# Mutating a minibinder against a helix-turn-helix regulator

The starting design is a 93-residue minibinder that lays its helix across a largely hydrophobic face of its target, a helix-turn-helix transcriptional regulator from Spirosomataceae. Its strands 3 and 4 cover the target's C-terminal end, while strand 5 pairs with the target's N-terminal strand.

Target sequence: MTQLKLTRREQEVLRLIFKEMTTMQIAEELGIKVSTVETHRRNLFRKAGVRSSIGLVKEALRQGF

Starting binder sequence: SNEVTVEIIAIDKNGNIITVTIIVEPSPEPSPDPNRPLYRVRITIIRNGVEEVKEFTVAPPDQDEFARLFGLGVLAIVIEEYDVEELTITATN

Modelled complex:
């Protein structure tokens, strides 16, 4: 059993990652540096135990939601 | 167990509880690609006593990684739609 706890900033980055925004678009939306977005994304996926390939998951989300 | 379960519990700013349970389990259907087994995904969403269930089939390369990443995608949707104040996501395999 694995429980995942996200910081507020990680929650914001997670929301935007799944809206098909680029890292640059996310940085602009949140008013932070691109490198900071990359750090948050890396920490989020590390905490979740996943690699960063999300294409199949995005298609599944369209079909189930 | 042959299934992976992801549970999301979120509380919005009004104190409403949103519960999402995702179950990813082997499908009995034959796969068109023998190297990519089929899995059934069942999503149960409970909000304000109302239950909604959705099901579909996928052929991911890794069942556990798919379930975890799909769970993050669902969490992103919950955060977007429900003005979440508190959340927990748990994965069990």
């Amino acid at each position: 059993m694995t429980q995942l706890k996200l910081t507020r900033r990680e929650q914001e980055v997670l929301r935007l990652i799944f809206k098909e925004m680029t890292t640059m678009q996310i940085a602009e939306e949140l008013g932070i540096k691109v490198s900071t977005v990359e750090t948050h994304r890396r920490n989020l996926f590390r905490k979740a135990g996943v690699r960063s390939s999300i294409g199949l998951v995005k298609e599944a989300l369209r079909q189930g939601f | 167990s042959n299934e992976v379960t992801v549970e999301i519990i979120a509380i919005d700013k009004n104190g409403n509880i949103i519960t999402v349970t995702i179950i990813v389990e082997p499908s009995p259907e034959p796969s068109p690609d023998p190297n990519r087994p089929l899995y059934r995904v069942r999503i149960t969403i409970i909000r304000n006593g109302v239950e909604e269930v959705k099901e579909f089939t996928v052929a991911p390369p890794d069942q556990d990684e798919f379930a975890r990443l799909f769970g993050l995608g669902v969490l992103a949707i919950v955060i977007e739609e429900y003005d979440v104040e508190e959340l927990t996501i748990t994965a069990t395999n």

All structures here are predicted, and the outcomes are computed from their interfaces rather than measured. Each step makes one mutation in the template, the best design so far, and is judged against it. Residues belong to the binder unless marked as the target's.

## Step 1: L69Y

Q: How does L69Y, in the binder's helix, fare?

A: It comes out behind in the prediction. L69 sits among target F45, V50, I54 and V57, whereas the tyrosine variant cannot be placed reliably. This hydrophobic hollow probably has little room for a ring with a polar hydroxyl. The template keeps leucine.

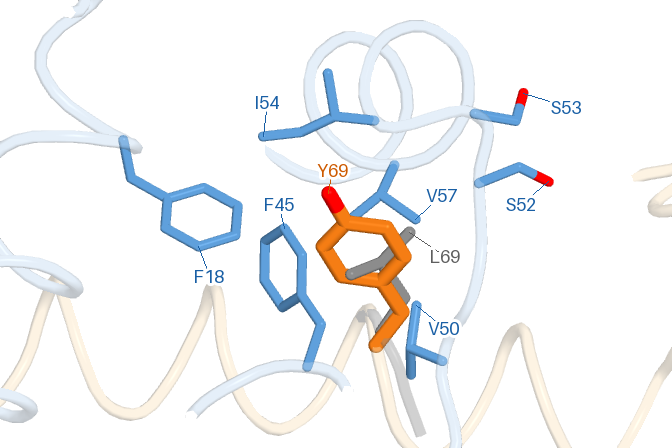
L69Y is shown with the old side chain in gray, the new one in orange, and target residues, including F45, V50, I54 and V57, in blue. The close-ups each come from a single predicted structure, whose polar contacts are dashed; a bond that most other predictions lack is treated as absent in the text.

## Step 2: L72Y

Q: What about L72Y, one turn along the helix?

A: The prediction puts it behind, so L72 stays. Leucine nestles against target L14, F18, F45 and A48. With tyrosine the binding arrangement becomes uncertain, suggesting that this site also prefers a smaller, wholly nonpolar side chain.

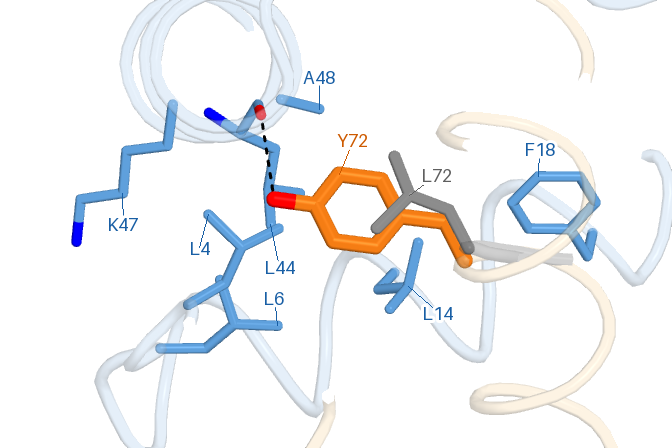
L72Y is shown near target L14, F18, L44 and A48.

## Step 3: P60V

Q: What does the loop mutation P60V do?

A: It comes out far ahead and becomes the template. Proline only grazes target L56, while valine rests against it. Elsewhere, R68 gains contact with target V50, and L69 loses target I54. Better hydrophobic cover of target L56 may explain the gain, though freeing the backbone from proline's ring could also contribute.

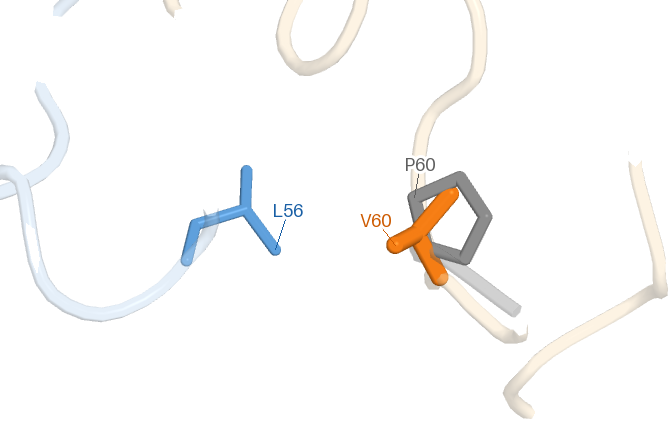
P60V is shown beside target L56.

## Step 4: E80D

Q: How does E80D, a shorter acid in the helix, compare?

A: The two come out about level, and the template keeps E80. Glutamate lies against target R15 and forms a salt bridge with it. Aspartate does the same and also bridges to target K19. Beside this basic patch, charge may matter more than length.

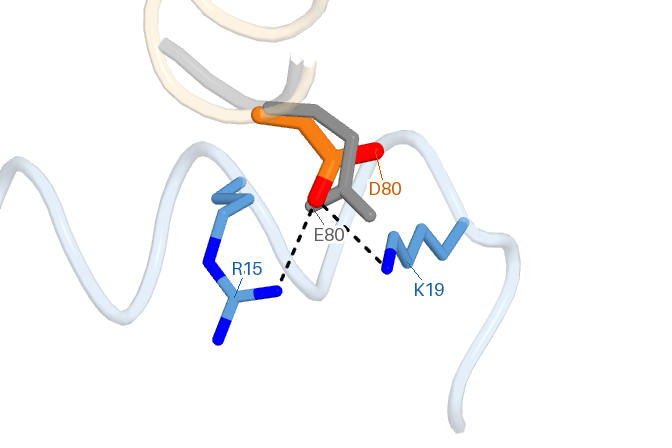
E80D is shown with target R15 and K19.

## Step 5: A76F

Q: What follows from A76F in the helix?

A: The design falls far behind in the prediction, and alanine stays. Its methyl group fits against target L14 and F18, while phenylalanine leaves no dependable placement. The helix likely runs too close to the target here to admit a ring.

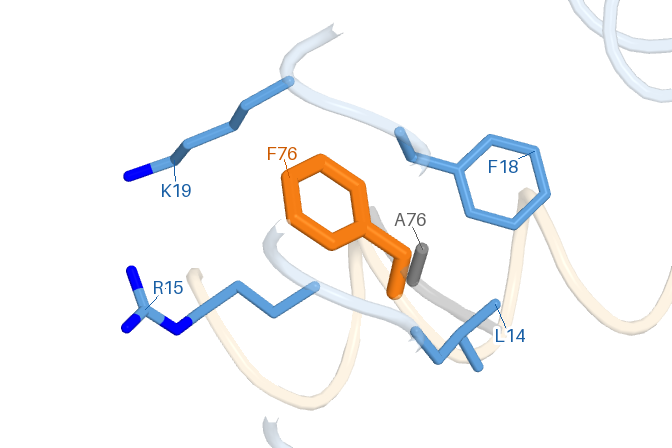
A76F is shown with target L14, R15, F18 and K19.

## Step 6: F66I

Q: Where does F66I, early in the helix, leave the design?

A: Far behind the template, which keeps F66. The ring spans target L56, V57 and A60, but isoleucine only brushes the first two. Neighbouring contacts shift too, with L69 trading target F45 for target I54. The shorter, branched side chain seems unable to cover this patch.

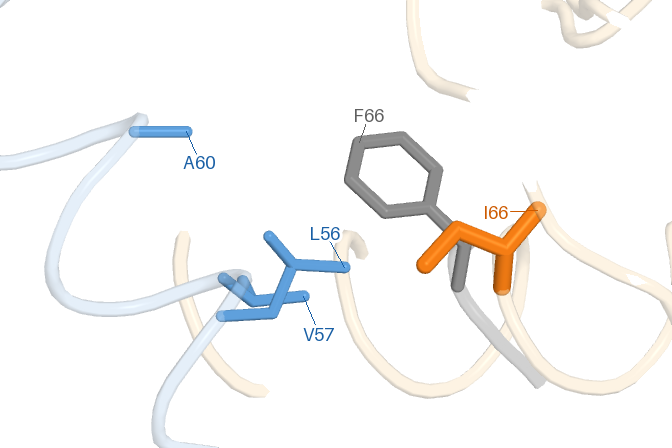
F66I is shown beside target L56, V57 and A60.

## Step 7: F56A

Q: What is the effect of F56A in strand 4?

A: It comes out far behind and is dropped. Phenylalanine lies across target A60, Q63 and G64. Alanine meets target F65 instead, and nearby contacts rearrange, with F70 losing target A60 and K54 losing target G64. A broad ring probably suits the shallow surface left by the target's alanine and glycine.

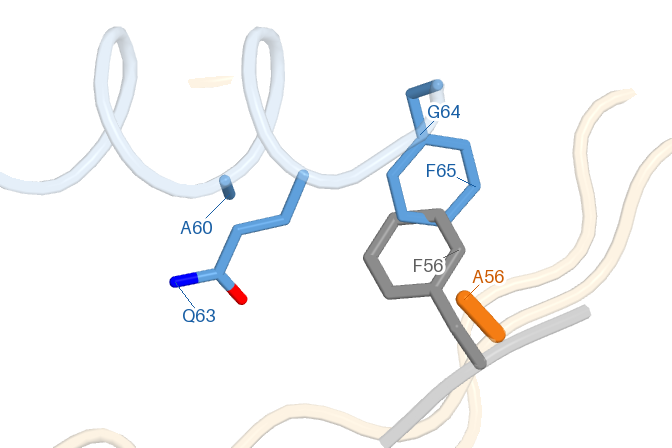
F56A is shown with target A60, Q63, G64 and F65.

## Step 8: F66L

Q: How does the helix respond to F66L?

A: This variant lands far behind in the prediction, so F66 remains. Leucine holds none of the ring's contacts with target L56, V57 and A60, and L69 again loses target F45. Two differently branched replacements now suggest that hydrophobicity is insufficient without the ring's reach or flat shape.

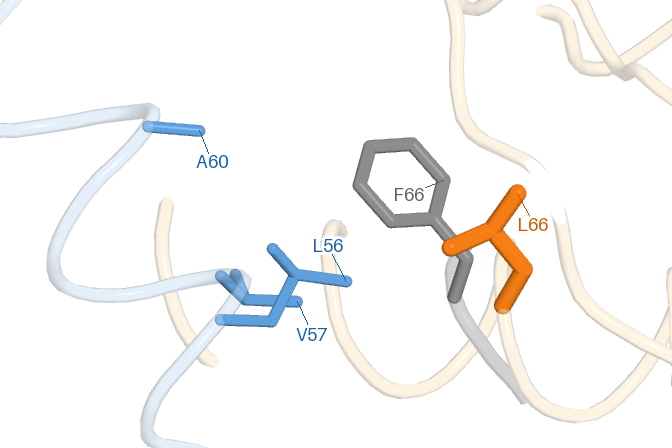
F66L is shown beside target L56, V57 and A60.

## Step 9: R47K

Q: What does R47K, in strand 3, change?

A: It comes out ahead and joins P60V in the template. Neither arginine nor lysine makes lasting contact with the target, and both are positively charged. The contacts do not explain this gain.

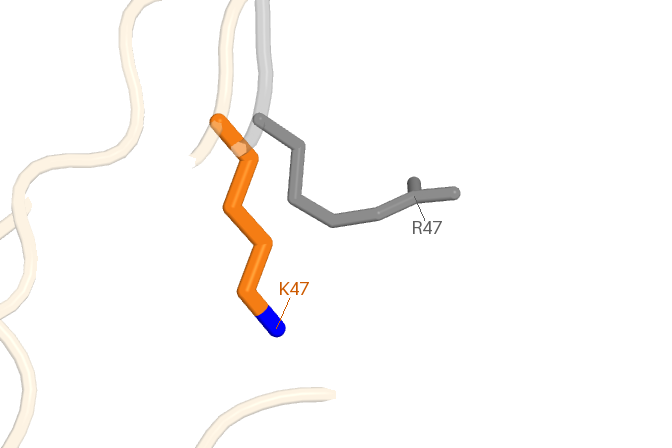
R47K is shown with no target residue close enough to draw.

## Step 10: E65I

Q: How does E65I, near the start of the helix, fare?

A: The prediction places it far behind, and E65 is retained. Glutamate touches target V50 and S52, hydrogen bonding to the backbone of target R51 and S52 and to that serine's side chain. Isoleucine's side chain cannot make these bonds, which may be why the variant has no reliable placement.

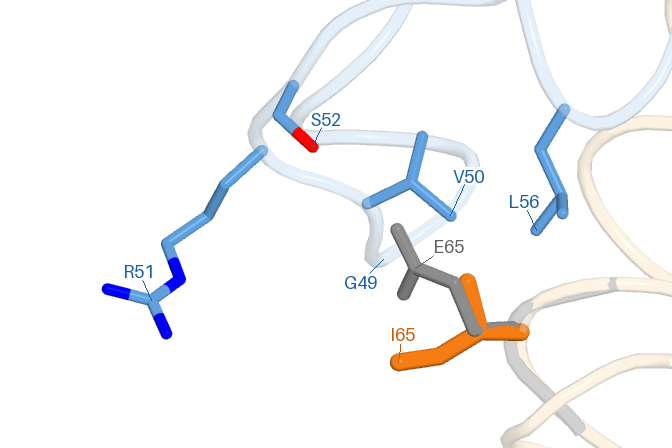
E65I is shown near target V50, R51 and S52.

## Step 11: E65L

Q: And E65L, at the same position?

A: It also comes out far behind, leaving the template unchanged. Glutamate's hydrogen bonds to the target loop again give way to an uncertain arrangement. Leucine suits helices better than isoleucine does, so the missing carboxylate is the likelier shared cause.

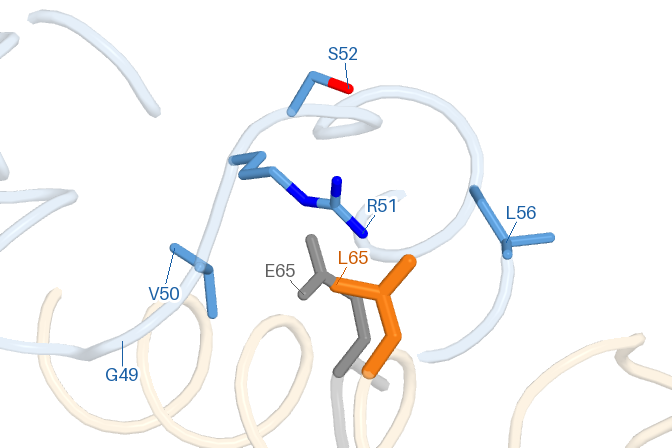
E65L is shown near target V50, R51 and S52.

## Step 12: F56T

Q: What happens with F56T in strand 4?

A: The variant trails the template and is set aside. Threonine forms a hydrogen bond with target Q63 but gives up the ring's spread over target A60, Q63 and G64. As with alanine, a small side chain apparently covers too little surface.

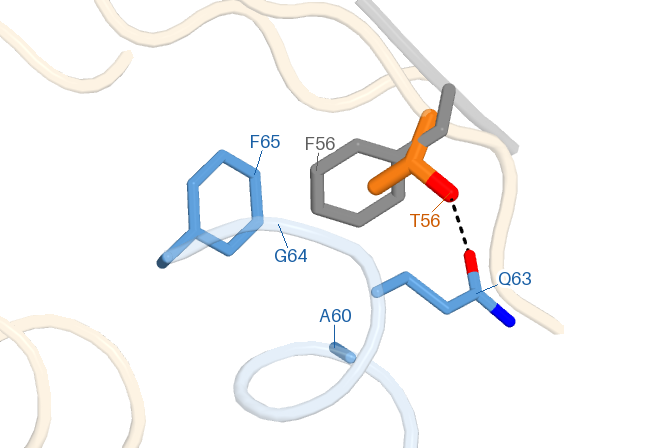
F56T is shown with target A60, Q63, G64 and F65.

## Step 13: I79M

Q: How does I79M, late in the helix, compare?

A: It finishes far behind in the prediction, so I79 stays. Isoleucine leans on target Q11 and R15, and methionine keeps both while adding target L14. These contacts do not account for the drop, although ordering a more flexible side chain could carry a cost.

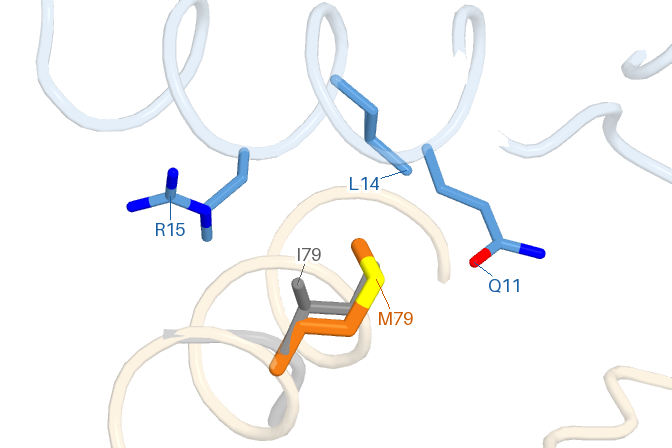
I79M is shown beside target Q11, L14 and R15.

## Step 14: L75A

Q: What is the result of L75A in the helix?

A: The design comes out far ahead and is the new template. Leucine presses against target L14, which alanine scarcely reaches. In strand 5, L87 gains backbone hydrogen bonding and packing with target L6, and T90 gains a hydrogen bond to target Q3. Meanwhile L87 loses target Q11, and I89 loses its packing against target L4. Removing bulk may let the two strands pair over a longer stretch.

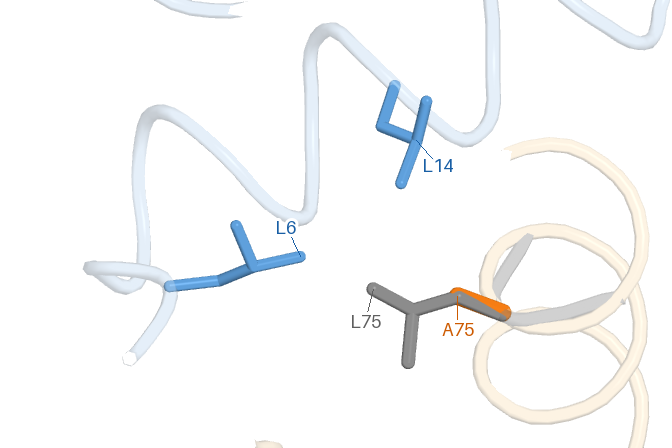
L75A is shown with target L6 and L14.

## Step 15: V74I

Q: What does V74I do at the neighbouring helix position?

A: It puts the design behind, and valine is kept. V74 contacts target F65, and isoleucine reaches target L61 as well. E85 gains a salt bridge with target R8, but I43 loses target F65 and K54 loses target G64. The extra carbon may disturb how the strands meet the target's C-terminal end.

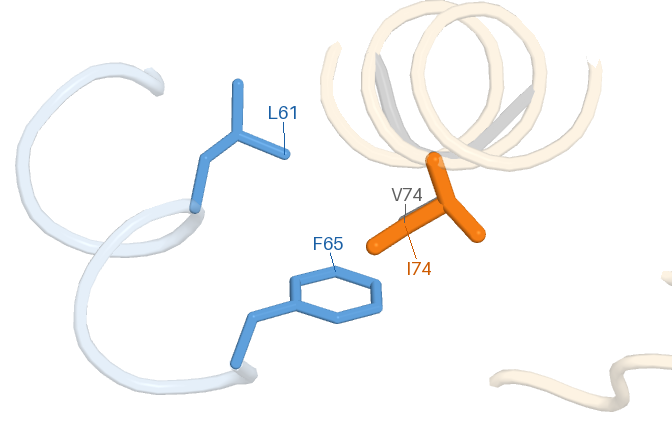
V74I is shown beside target L61 and F65.

## Step 16: E81K

Q: How does E81K, a charge reversal in the helix, fare?

A: It comes out behind in the prediction and is not kept. Neither residue engages the target consistently, so the contacts offer no explanation. A longer-range electrostatic effect is one possibility.

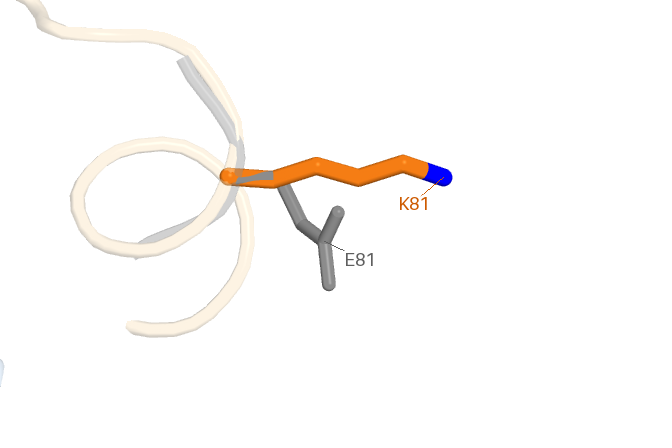
E81K is shown with no target residue near enough to draw.

## Step 17: V60F

Q: Where does the loop mutation V60F place the design?

A: Far behind the template, which keeps valine. V60 contacts target L56, and phenylalanine extends to target V57 too. Although I77 gains target L61, L69 loses target L56 and F70 loses target V57. The ring may compete with the binder's own helix for the same surface.

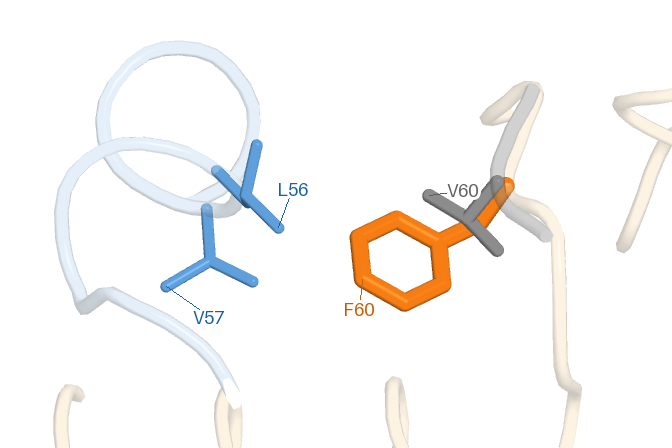
V60F is shown with target L56 and V57.

## The final template: R47K+P60V+L75A

The best design overall carries R47K+P60V+L75A. It comes out far ahead of the start in the prediction, and its interface is modelled with confidence.

Final binder sequence: SNEVTVEIIAIDKNGNIITVTIIVEPSPEPSPDPNRPLYRVRITIIKNGVEEVKEFTVAVPDQDEFARLFGLGVAAIVIEEYDVEELTITATN

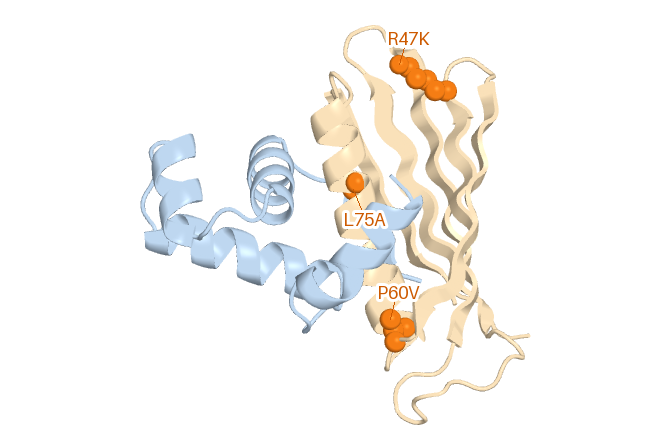
The whole final complex is shown with the target in pale blue, the binder in pale orange, and the side chains of R47K+P60V+L75A as orange spheres.

## What this target wants from a binder

The predictions favor a hydrophobic core with closely matched side-chain sizes. Leucine suits position 69, against target F45, V50 and V57, and position 72, against target L14 and F18. Phenylalanine suits positions 56 and 66, along the target's last helix, and valine suits position 60, beside target L56. Alanine is preferred at 75 and 76, and compact branched residues at 74 and 79.

Around this core, the predictions favor glutamate at 65 for hydrogen bonds to the target loop, and accept either acid at 80, facing target R15 and K19. Strand 5 residues L87, I89 and A91 pair with the backbone of target L6, L4 and T2, though none of them is mutated here. K47 and E81 are preferred for reasons the contacts do not reveal.

The predictions argue against tyrosine at 69 or 72, phenylalanine at 60 or 76, smaller residues at 56 or 66, and hydrophobic replacements at 65. Reaching more of the target is no guarantee of better predicted binding: M79, I74 and F60 all do so, and all come out behind.